# Side chains at the interface: a minibinder for a bacterial DUF1508 protein

Our target is a bacterial DUF1508 domain-containing protein, with this sequence: MAGVSYFYIYKDNSGEWRWNFTSSNGRTIAVSSESYKNLGDCEHSVSLIKTESPAAPVIGDDNYKKLR

We start from this 90-residue minibinder: SNKITVNGETYDMDVSDSDFESEPISDKDVTIDSKDFKLDVDIVYDKSDKTLIAISNIDAKKSGEYKIEISLTILGNTYNPKHSQRLSAQ

Backbone model:
Amino acid sequence: MAGVSYFYIYKDNSGEWRWNFTSSNGRTIAVSSESYKNLGDCEHSVSLIKTESPAAPVIGDDNYKKLR
Amino acid sequence: SNKITVNGETYDMDVSDSDFESEPISDKDVTIDSKDFKLDVDIVYDKSDKTLIAISNIDAKKSGEYKIEISLTILGNTYNPKHSQRLSAQ
Repeated sequence: MAGVSYFYIYKDNSGEWRWNFTSSNGRTIAVSSESYKNLGDCEHSVSLIKTESPAAPVIGDDNYKKLR
Repeated sequence: SNKITVNGETYDMDVSDSDFESEPISDKDVTIDSKDFKLDVDIVYDKSDKTLIAISNIDAKKSGEYKIEISLTILGNTYNPKHSQRLSAQ
């Protein structure tokens, strides 16, 4: 069985939309920072991550930089 | 096999590899309409990078907690999204 990554969008207890992201190793590694009243806004949030994250730089504080 | 489990009760999904093998991006909707709830699941699959977005929306007919588990195998890859939520009856 091959492990692949995927997003899951669902309605929360308040009736608002959320997502989580599961990596290829089966672990959930990201969740939406907020809930969305509209499904379209939740989907747009997922789309932004899909399109923008590959090129996003990693910026760290002094603690991060000391280790790298 | 492709299934949805709601509170331990299993429902077969009418989903097969043929739903996803022809187009670069496929969209399949599944509805489970029971006496206690109506659940819509929308599966969007991008074959080129094996990316899946699964969207579930449940409307409760009976108040309670709903644990939703989805088990999908699409073109040899397995996806198991799940969540729980407490809902009031409509």

Every structure and every effect on binding that follows is computed, and none is measured.

## L52A

The first candidate shortens Leu52, in the binder's fifth strand, to alanine. Our reference, the starting design, has no reliable placement on the target, so we cannot say what this leucine touches.

On this prediction, L52A would make binding weaker. The variant cannot be placed either, leaving no contacts to explain the result. We keep the leucine.

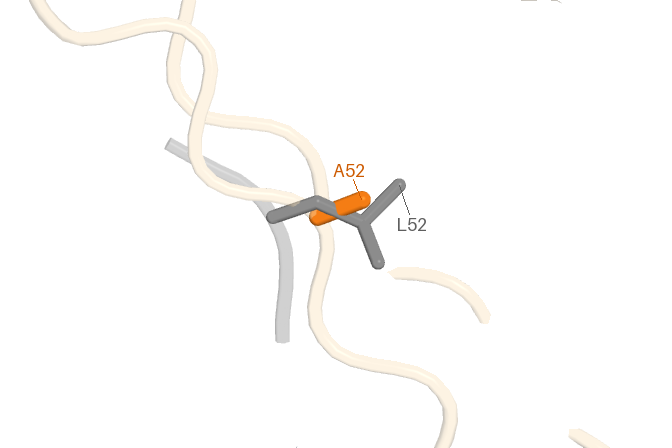
L52A, with the old binder laid onto the new pose, shows the old side chain in gray and the new in orange, while target residues, blue elsewhere, are too distant to draw. Each close-up shows one of several predicted models, with close polar atoms joined by dashes; only those that persist from model to model count as bonds in the text.

## K50N and A54I

In the same strand, binder Lys50 becomes a neutral asparagine and Ala54 a larger isoleucine. Their original partners are likewise unknown.

The predicted grip on the target neither tightens nor loosens appreciably. Isoleucine generally suits a strand, but this pair yields no trustworthy pose, and the reference stands.

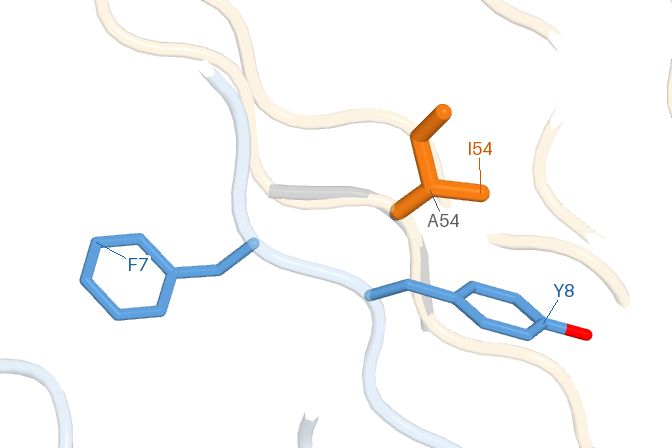
A54I is shown with target Phe7 and Tyr8.

## L52Q, Q85R and R86A

Now binder Leu52 becomes glutamine, while in the seventh strand Gln85 becomes arginine and Arg86 alanine. Again, we have no starting contacts to consult.

The computed effect is unfavorable for binding. With the pose still unresolved, we cannot distinguish the effect of a polar position 52 from that of the relocated charge. Nothing carries forward.

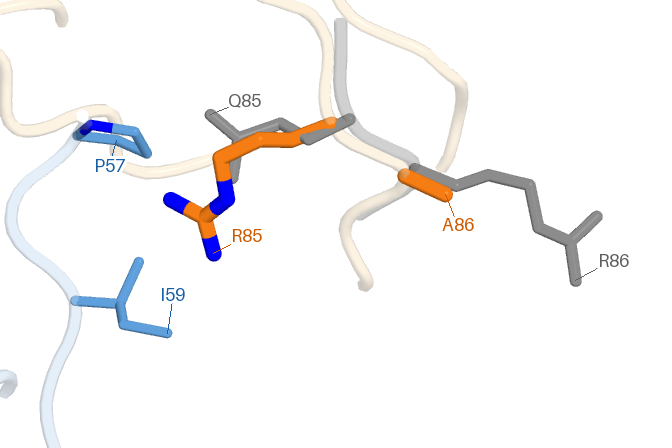
Q85R and R86A appear with target Pro57 and Ile59, the old binder laid onto the new pose.

## A54I and P81E

A54I returns, this time with glutamate replacing Pro81 in the binder's seventh strand. Neither old residue has an assignable partner.

This candidate brings a predicted gain in affinity, and we can now read an interface. The backbone of binder Ile54 hydrogen-bonds to those of target Phe7 and Ile9, as neighboring strands do in a sheet. Ile54 and Glu81 both rest against target Tyr6 and Tyr8, and Glu81 also hydrogen-bonds to Tyr6.

Proline lacks a backbone amide hydrogen and often disrupts strands, so removing it may let this surface settle. A54I did not help alongside K50N, which points toward P81E, although both may be needed. The pair becomes our reference.

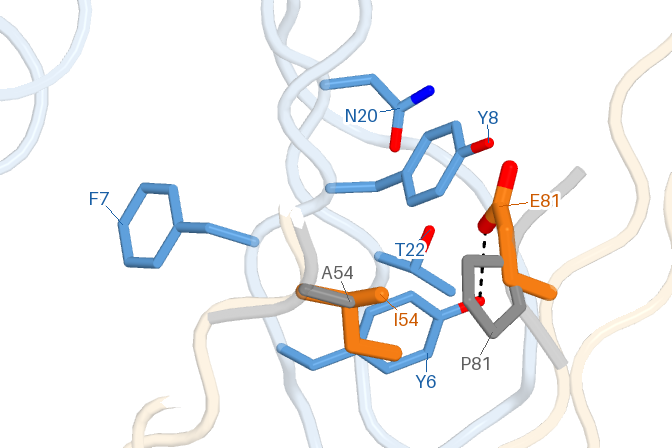
A54I and P81E are shown with target Tyr6, Phe7, Tyr8, Asn20 and Thr22.

## Q85E, L87R and S88P

Binder Gln85 hydrogen-bonds to the backbone of target Lys11. Binder Leu87 lies against target Asn13, to which the Ser88 backbone hydrogen-bonds. The three become glutamate, arginine and proline, respectively.

On this prediction, binding would be much weaker. The complex no longer has a dependable pose. Glutamate cannot donate a side-chain hydrogen bond as glutamine can, and proline restricts the backbone, so either might contribute, as might losing the leucine. We retain the reference.

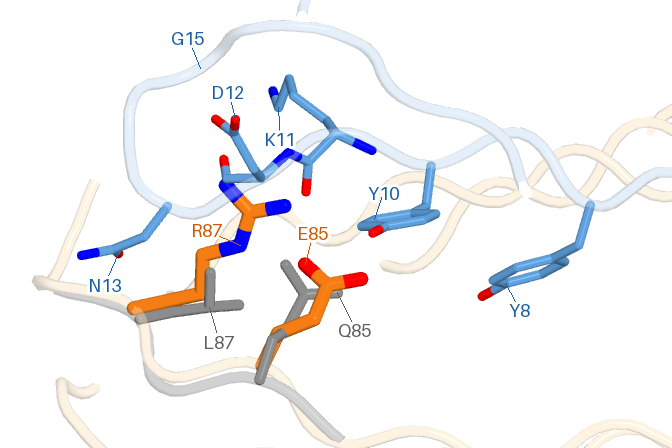
Q85E and L87R, with the variant laid onto the earlier pose, appear near target Tyr10, Lys11, Asp12 and Asn13.

## K50N, I55V and E81I

Binder Lys50, which has no consistent partner, becomes asparagine. Ile55, touching target Ile9 and Leu39, shrinks to valine. Glu81, which meets target Tyr6 and Tyr8, becomes isoleucine.

The modelled grip tightens. Binder Asn50 stays unengaged, and Val55 keeps the same hydrophobic partners. Ile81 gives up the glutamate's hydrogen bond but still lies against the tyrosines, whose rings may prefer a nonpolar neighbor. Hydrogen bonds appear from the binder's Lys82 backbone to target Tyr6 and from its Ser88 to target Asn13.

Meanwhile, binder Asn57 loses its hydrogen bond to target Lys11 and its contact with Trp17, and binder Asp59 loses its salt bridge to that lysine. No single substitution can take the credit, and all three enter the reference.

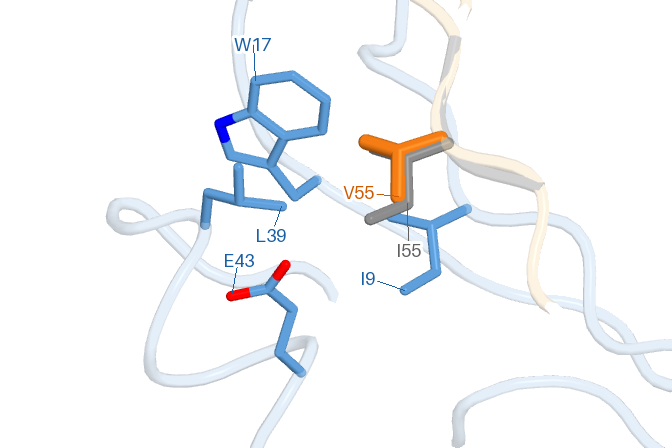
I55V is shown with target Ile9, Trp17, Leu39 and Glu43.

## L52A, I54A and V55I

Binder Leu52 and Ile54 touch target Tyr6 and Tyr8, respectively, while their backbones pair with the target strand. Both become alanine, and Val55, against target Ile9 and Leu39, reverts to isoleucine.

The predicted effect is strongly unfavorable, and no credible pose remains. Ile55 was compatible with a defined interface earlier, so the alanines are likelier culprits, perhaps because strand pairing needs side-chain support. The reference is unchanged.

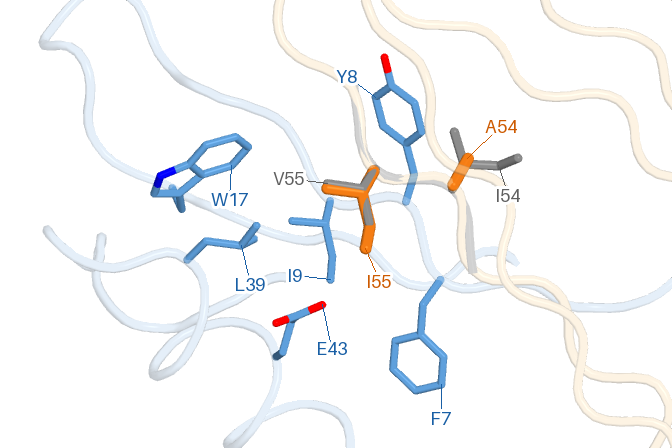
V55I and I54A appear with target Phe7, Tyr8, Ile9, Trp17, Leu39 and Glu43.

## I54F, K82P and L87A

Here binder Ile54, beside target Tyr8, grows to phenylalanine. Lys82, whose backbone bonds to target Tyr6, becomes proline, and Leu87, against target Asn13, becomes alanine.

The result is a large loss of predicted affinity. Phe54 still meets target Tyr8 and pairs with Ile9, but no longer with Phe7. Binder positions 82 and 87 disengage, and Leu52 leaves target Tyr6. A bulky ring or a strand proline could distort the pairing, though their effects cannot be separated. We keep none of these.

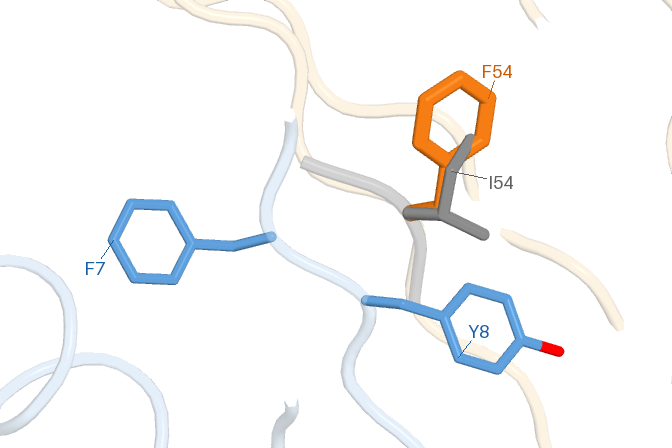
I54F is shown with target Phe7 and Tyr8.

## I53M and L87Q

Binder Ile53, nestled against target Phe7 and Ile9, becomes methionine. Leu87, beside target Asn13, becomes glutamine.

On this prediction, the pair would weaken binding. Gln87 maintains its contact, but Met53 keeps only target Ile9, and the salt bridges from binder Asp46 and Asp49 to target Lys50 disappear. The branched isoleucine may fit this patch better than flexible methionine, although L87Q could also matter. The reference holds.

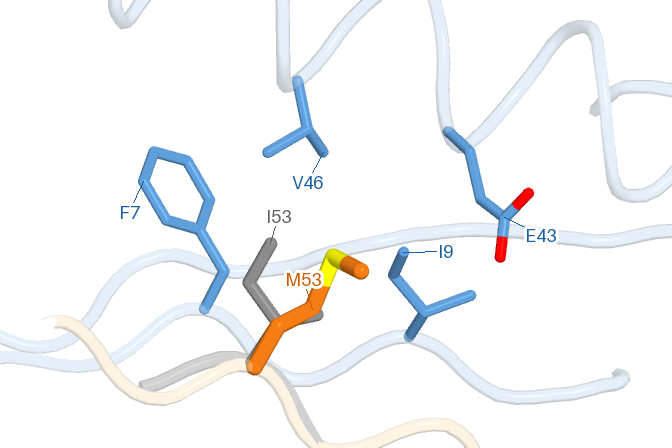
I53M is shown with target Phe7, Ile9, Glu43 and Val46.

## N57D and I58L

Binder Asn57, resting against target Lys11, becomes aspartate. Its neighbor Ile58, with no lasting target contact, becomes leucine.

The predicted grip tightens. Asp57 forms a salt bridge with target Lys11 and touches Trp17, and binder Asp59 regains its bridge to the same lysine. Leu58 only grazes that lysine, so charge complementarity is the more plausible explanation, though it is not tested alone. Both substitutions join the reference.

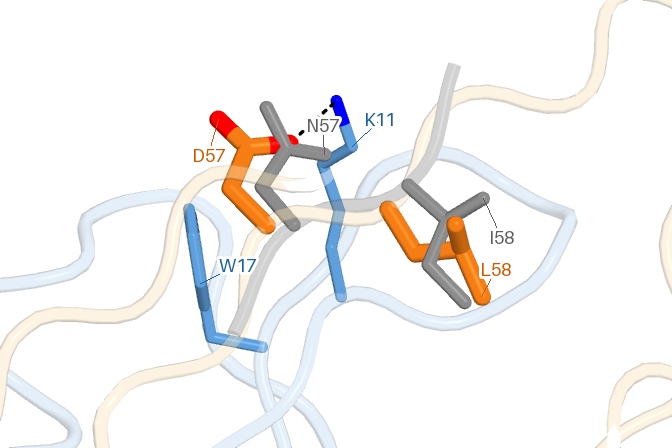
N57D and I58L appear with target Lys11 and Trp17.

## S56T

Binder Ser56 touches and hydrogen-bonds to target Tyr8, while its backbone pairs with target Ile9 and Lys11. Threonine keeps the hydroxyl and adds a methyl group.

The computed effect is strongly unfavorable for binding. Yet Thr56 retains all those interactions, and the visible loss is elsewhere, between the binder's Lys82 backbone and target Tyr6. The methyl might shift the fit, but the contacts do not explain so large an effect. Serine stays.

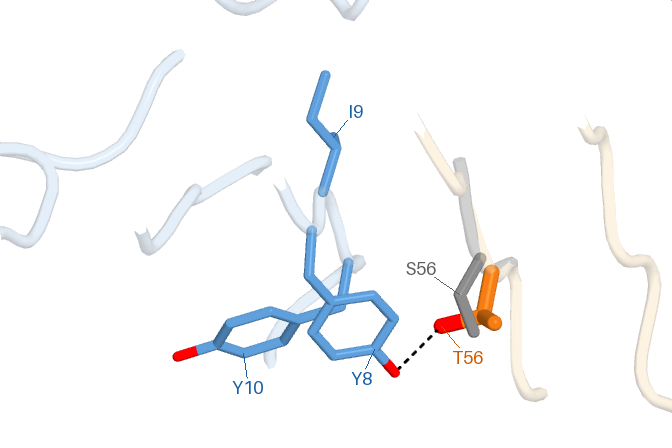
S56T is shown with target Tyr8, Ile9 and Tyr10.

## I70Y and I81Y

Two binder isoleucines become tyrosines. Ile70, in the sixth strand, just brushes target Tyr8, while Ile81 lies against target Tyr6 and Tyr8.

Predicted affinity falls steeply, even though new contacts appear. Tyr70 hydrogen-bonds to target Tyr8, and Tyr81 to target Asn20. Binder Asn77 reaches target Val4, and binder Tyr79 and Asn80 engage target Tyr6.

However, hydrogen bonds from binder Lys82 to target Tyr6 and from binder Ser88 to target Asn13 are lost. Perhaps the larger rings make their contacts at the expense of the overall fit. We keep both isoleucines.

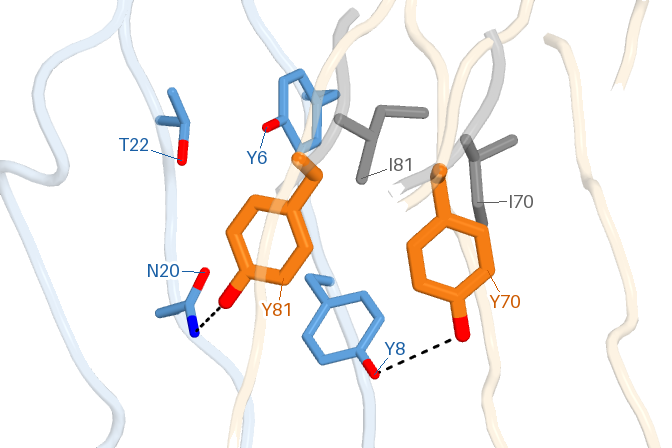
I81Y and I70Y appear with target Tyr6, Tyr8, Asn20 and Thr22.

## L52K and S56A

Binder Leu52, against target Tyr6, becomes lysine. Ser56, hydrogen-bonded to target Tyr8, becomes alanine.

On this prediction, binding would be far weaker. Both positions retain backbone pairing, but Lys52 loses the Tyr6 contact and Ala56 the hydrogen bond to Tyr8. Binder Thr51 replaces Ile53 against target Phe7, binder Asn77 and Tyr79 gain contacts, and Lys82 loses its bond. Together with S56T, this suggests that position 56 needs both small size and a hydroxyl, though the lysine may share the blame. The reference remains.

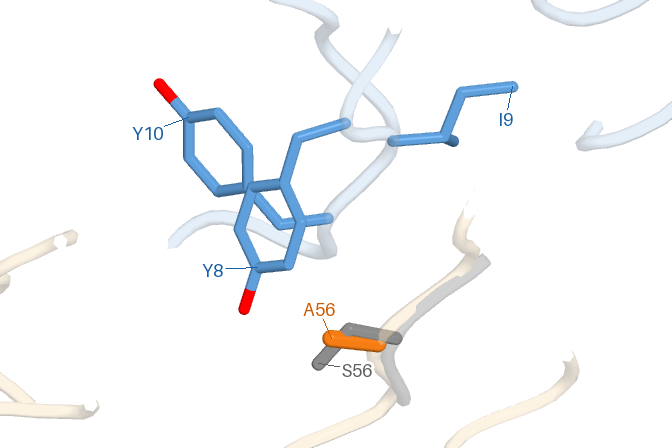
S56A is shown with target Tyr8, Ile9 and Tyr10.

## L52V and H83M

Binder Leu52, still beside target Tyr6, now becomes valine. His83, lying against target Tyr8 and Tyr10, becomes methionine.

The modelled grip loosens greatly, and the binder's placement becomes uncertain. Histidine's flat ring may suit those tyrosines better than a flexible chain, but the valine complicates that reading. Neither is adopted.

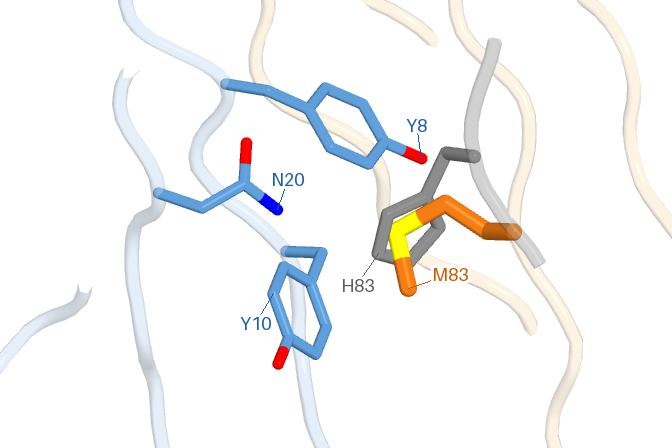
H83M is shown with target Tyr8, Tyr10 and Asn20.

## H83I and Q85S

This candidate replaces binder His83, against target Tyr8 and Tyr10, with isoleucine. Gln85, which bonds to the target's Lys11 backbone, shortens to serine.

The expected effect is strongly unfavorable, again with no reliable pose. Isoleucine lacks the ring, and serine may lack the reach. Every candidate altering either position has fared badly, though always with other substitutions present. We keep histidine and glutamine.

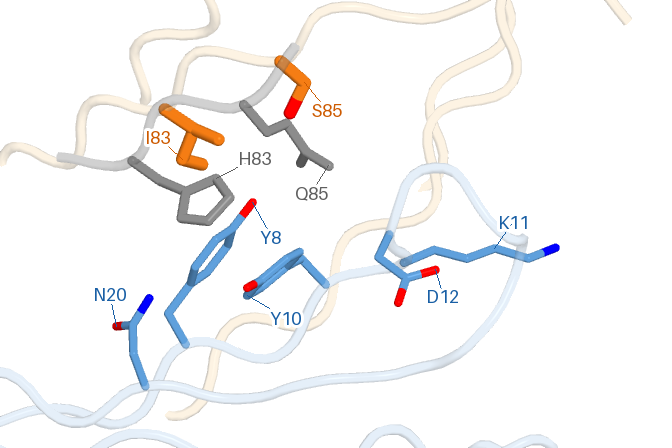
H83I and Q85S appear with target Tyr8, Tyr10, Lys11, Asp12 and Asn20.

## Y79E

Binder Tyr79, in the seventh strand, touches Val4 in the target's N-terminal loop. It becomes glutamate.

This substitution gives a predicted affinity gain. Glu79 hydrogen-bonds to the backbone of target Val4 and rests against Tyr6. Binder Asn50 and Leu52 now touch Val4 too, and binder Thr51 trades packing for a hydrogen bond with target Lys50. At target Lys11, binder Ser56 loses its backbone bond and Asp57 its packing, though the salt bridges persist.

The carboxylate probably helps by securing the target's loop through a backbone amide. Y79E enters the reference.

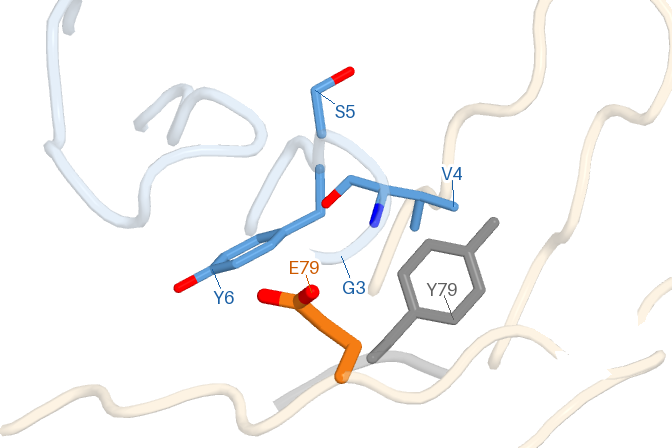
Y79E is shown with target Gly3, Val4, Ser5 and Tyr6.

## M13F, D29E and L52A

Binder Met13, in a loop, and Asp29, in the third strand, have no regular target partners and become phenylalanine and glutamate. Leu52, which touches target Val4 and Tyr6 and pairs with Ser5 and Phe7, becomes alanine.

On this prediction, binding would be about the same. Phe13 and Glu29 stay out of the interface, while Ala52 loses the packing but preserves the pairing. Binder Glu79 picks up target Gly3, as binder Asn50 leaves target Val4 and binder Ile53 leaves target Lys50.

Recall that L52A hurt the starting design. This more developed interface may tolerate it, or the other substitutions may compensate. The reference stays.

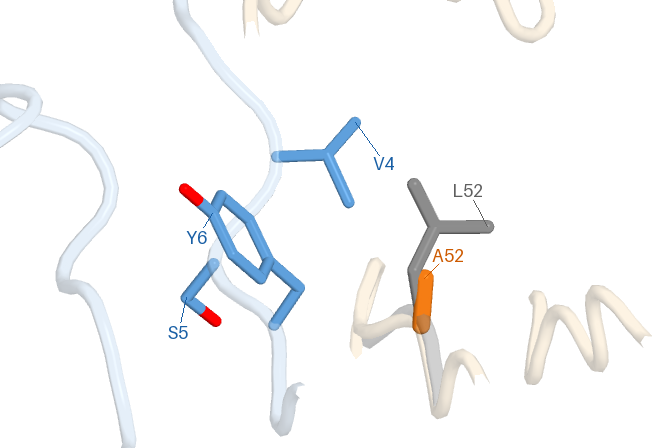
L52A is shown with target Val4, Ser5 and Tyr6.

## What this target wants from a binder

The best design carries K50N, A54I, I55V, N57D, I58L, Y79E and P81I. It has a confidently modelled interface and is predicted to bind far better than the start.

Its sequence is: SNKITVNGETYDMDVSDSDFESEPISDKDVTIDSKDFKLDVDIVYDKSDNTLIIVSDLDAKKSGEYKIEISLTILGNTENIKHSQRLSAQ

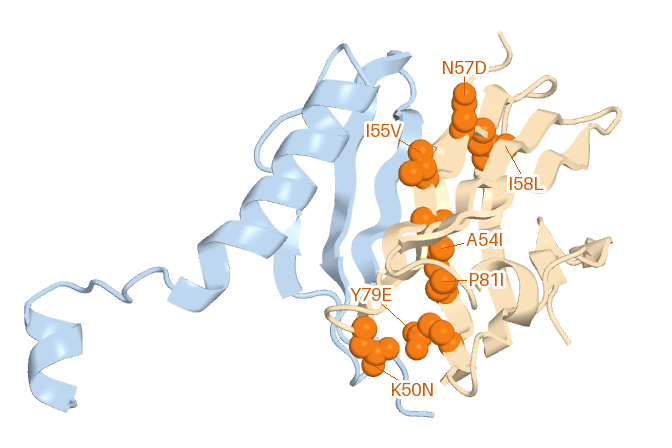
The whole final complex shows the target in pale blue and the binder in pale orange, with side chains that differ from the start as orange spheres.

The predictions favor a binder strand that pairs with target Ser5, Phe7 and Ile9 through positions 52, 54 and 56. Branched hydrophobic residues suit its middle: Ile53 against target Phe7 and Ile9, Ile54 against Tyr8, and Val55 against Ile9 and Leu39. Binder position 56 favors serine, while the value of Leu52 seems to depend on context.

Alongside that strand, the favored design covers the target's tyrosines with Ile81 and His83, and holds target Lys11 and Asn13 with Gln85, Leu87 and Ser88. Acidic binder residues suit the edges: Asp57 and Asp59 at target Lys11, Asp46 and Asp49 at target Lys50, and Glu79 at the target's Val4 backbone.

The predictions argue against threonine at binder position 56. Less certainly, since these changes came in groups, they disfavor proline in or beside the seventh strand, aromatic bulk at 54, 70 and 81, alanine at both 52 and 54, and replacing Ile53, His83 or Gln85.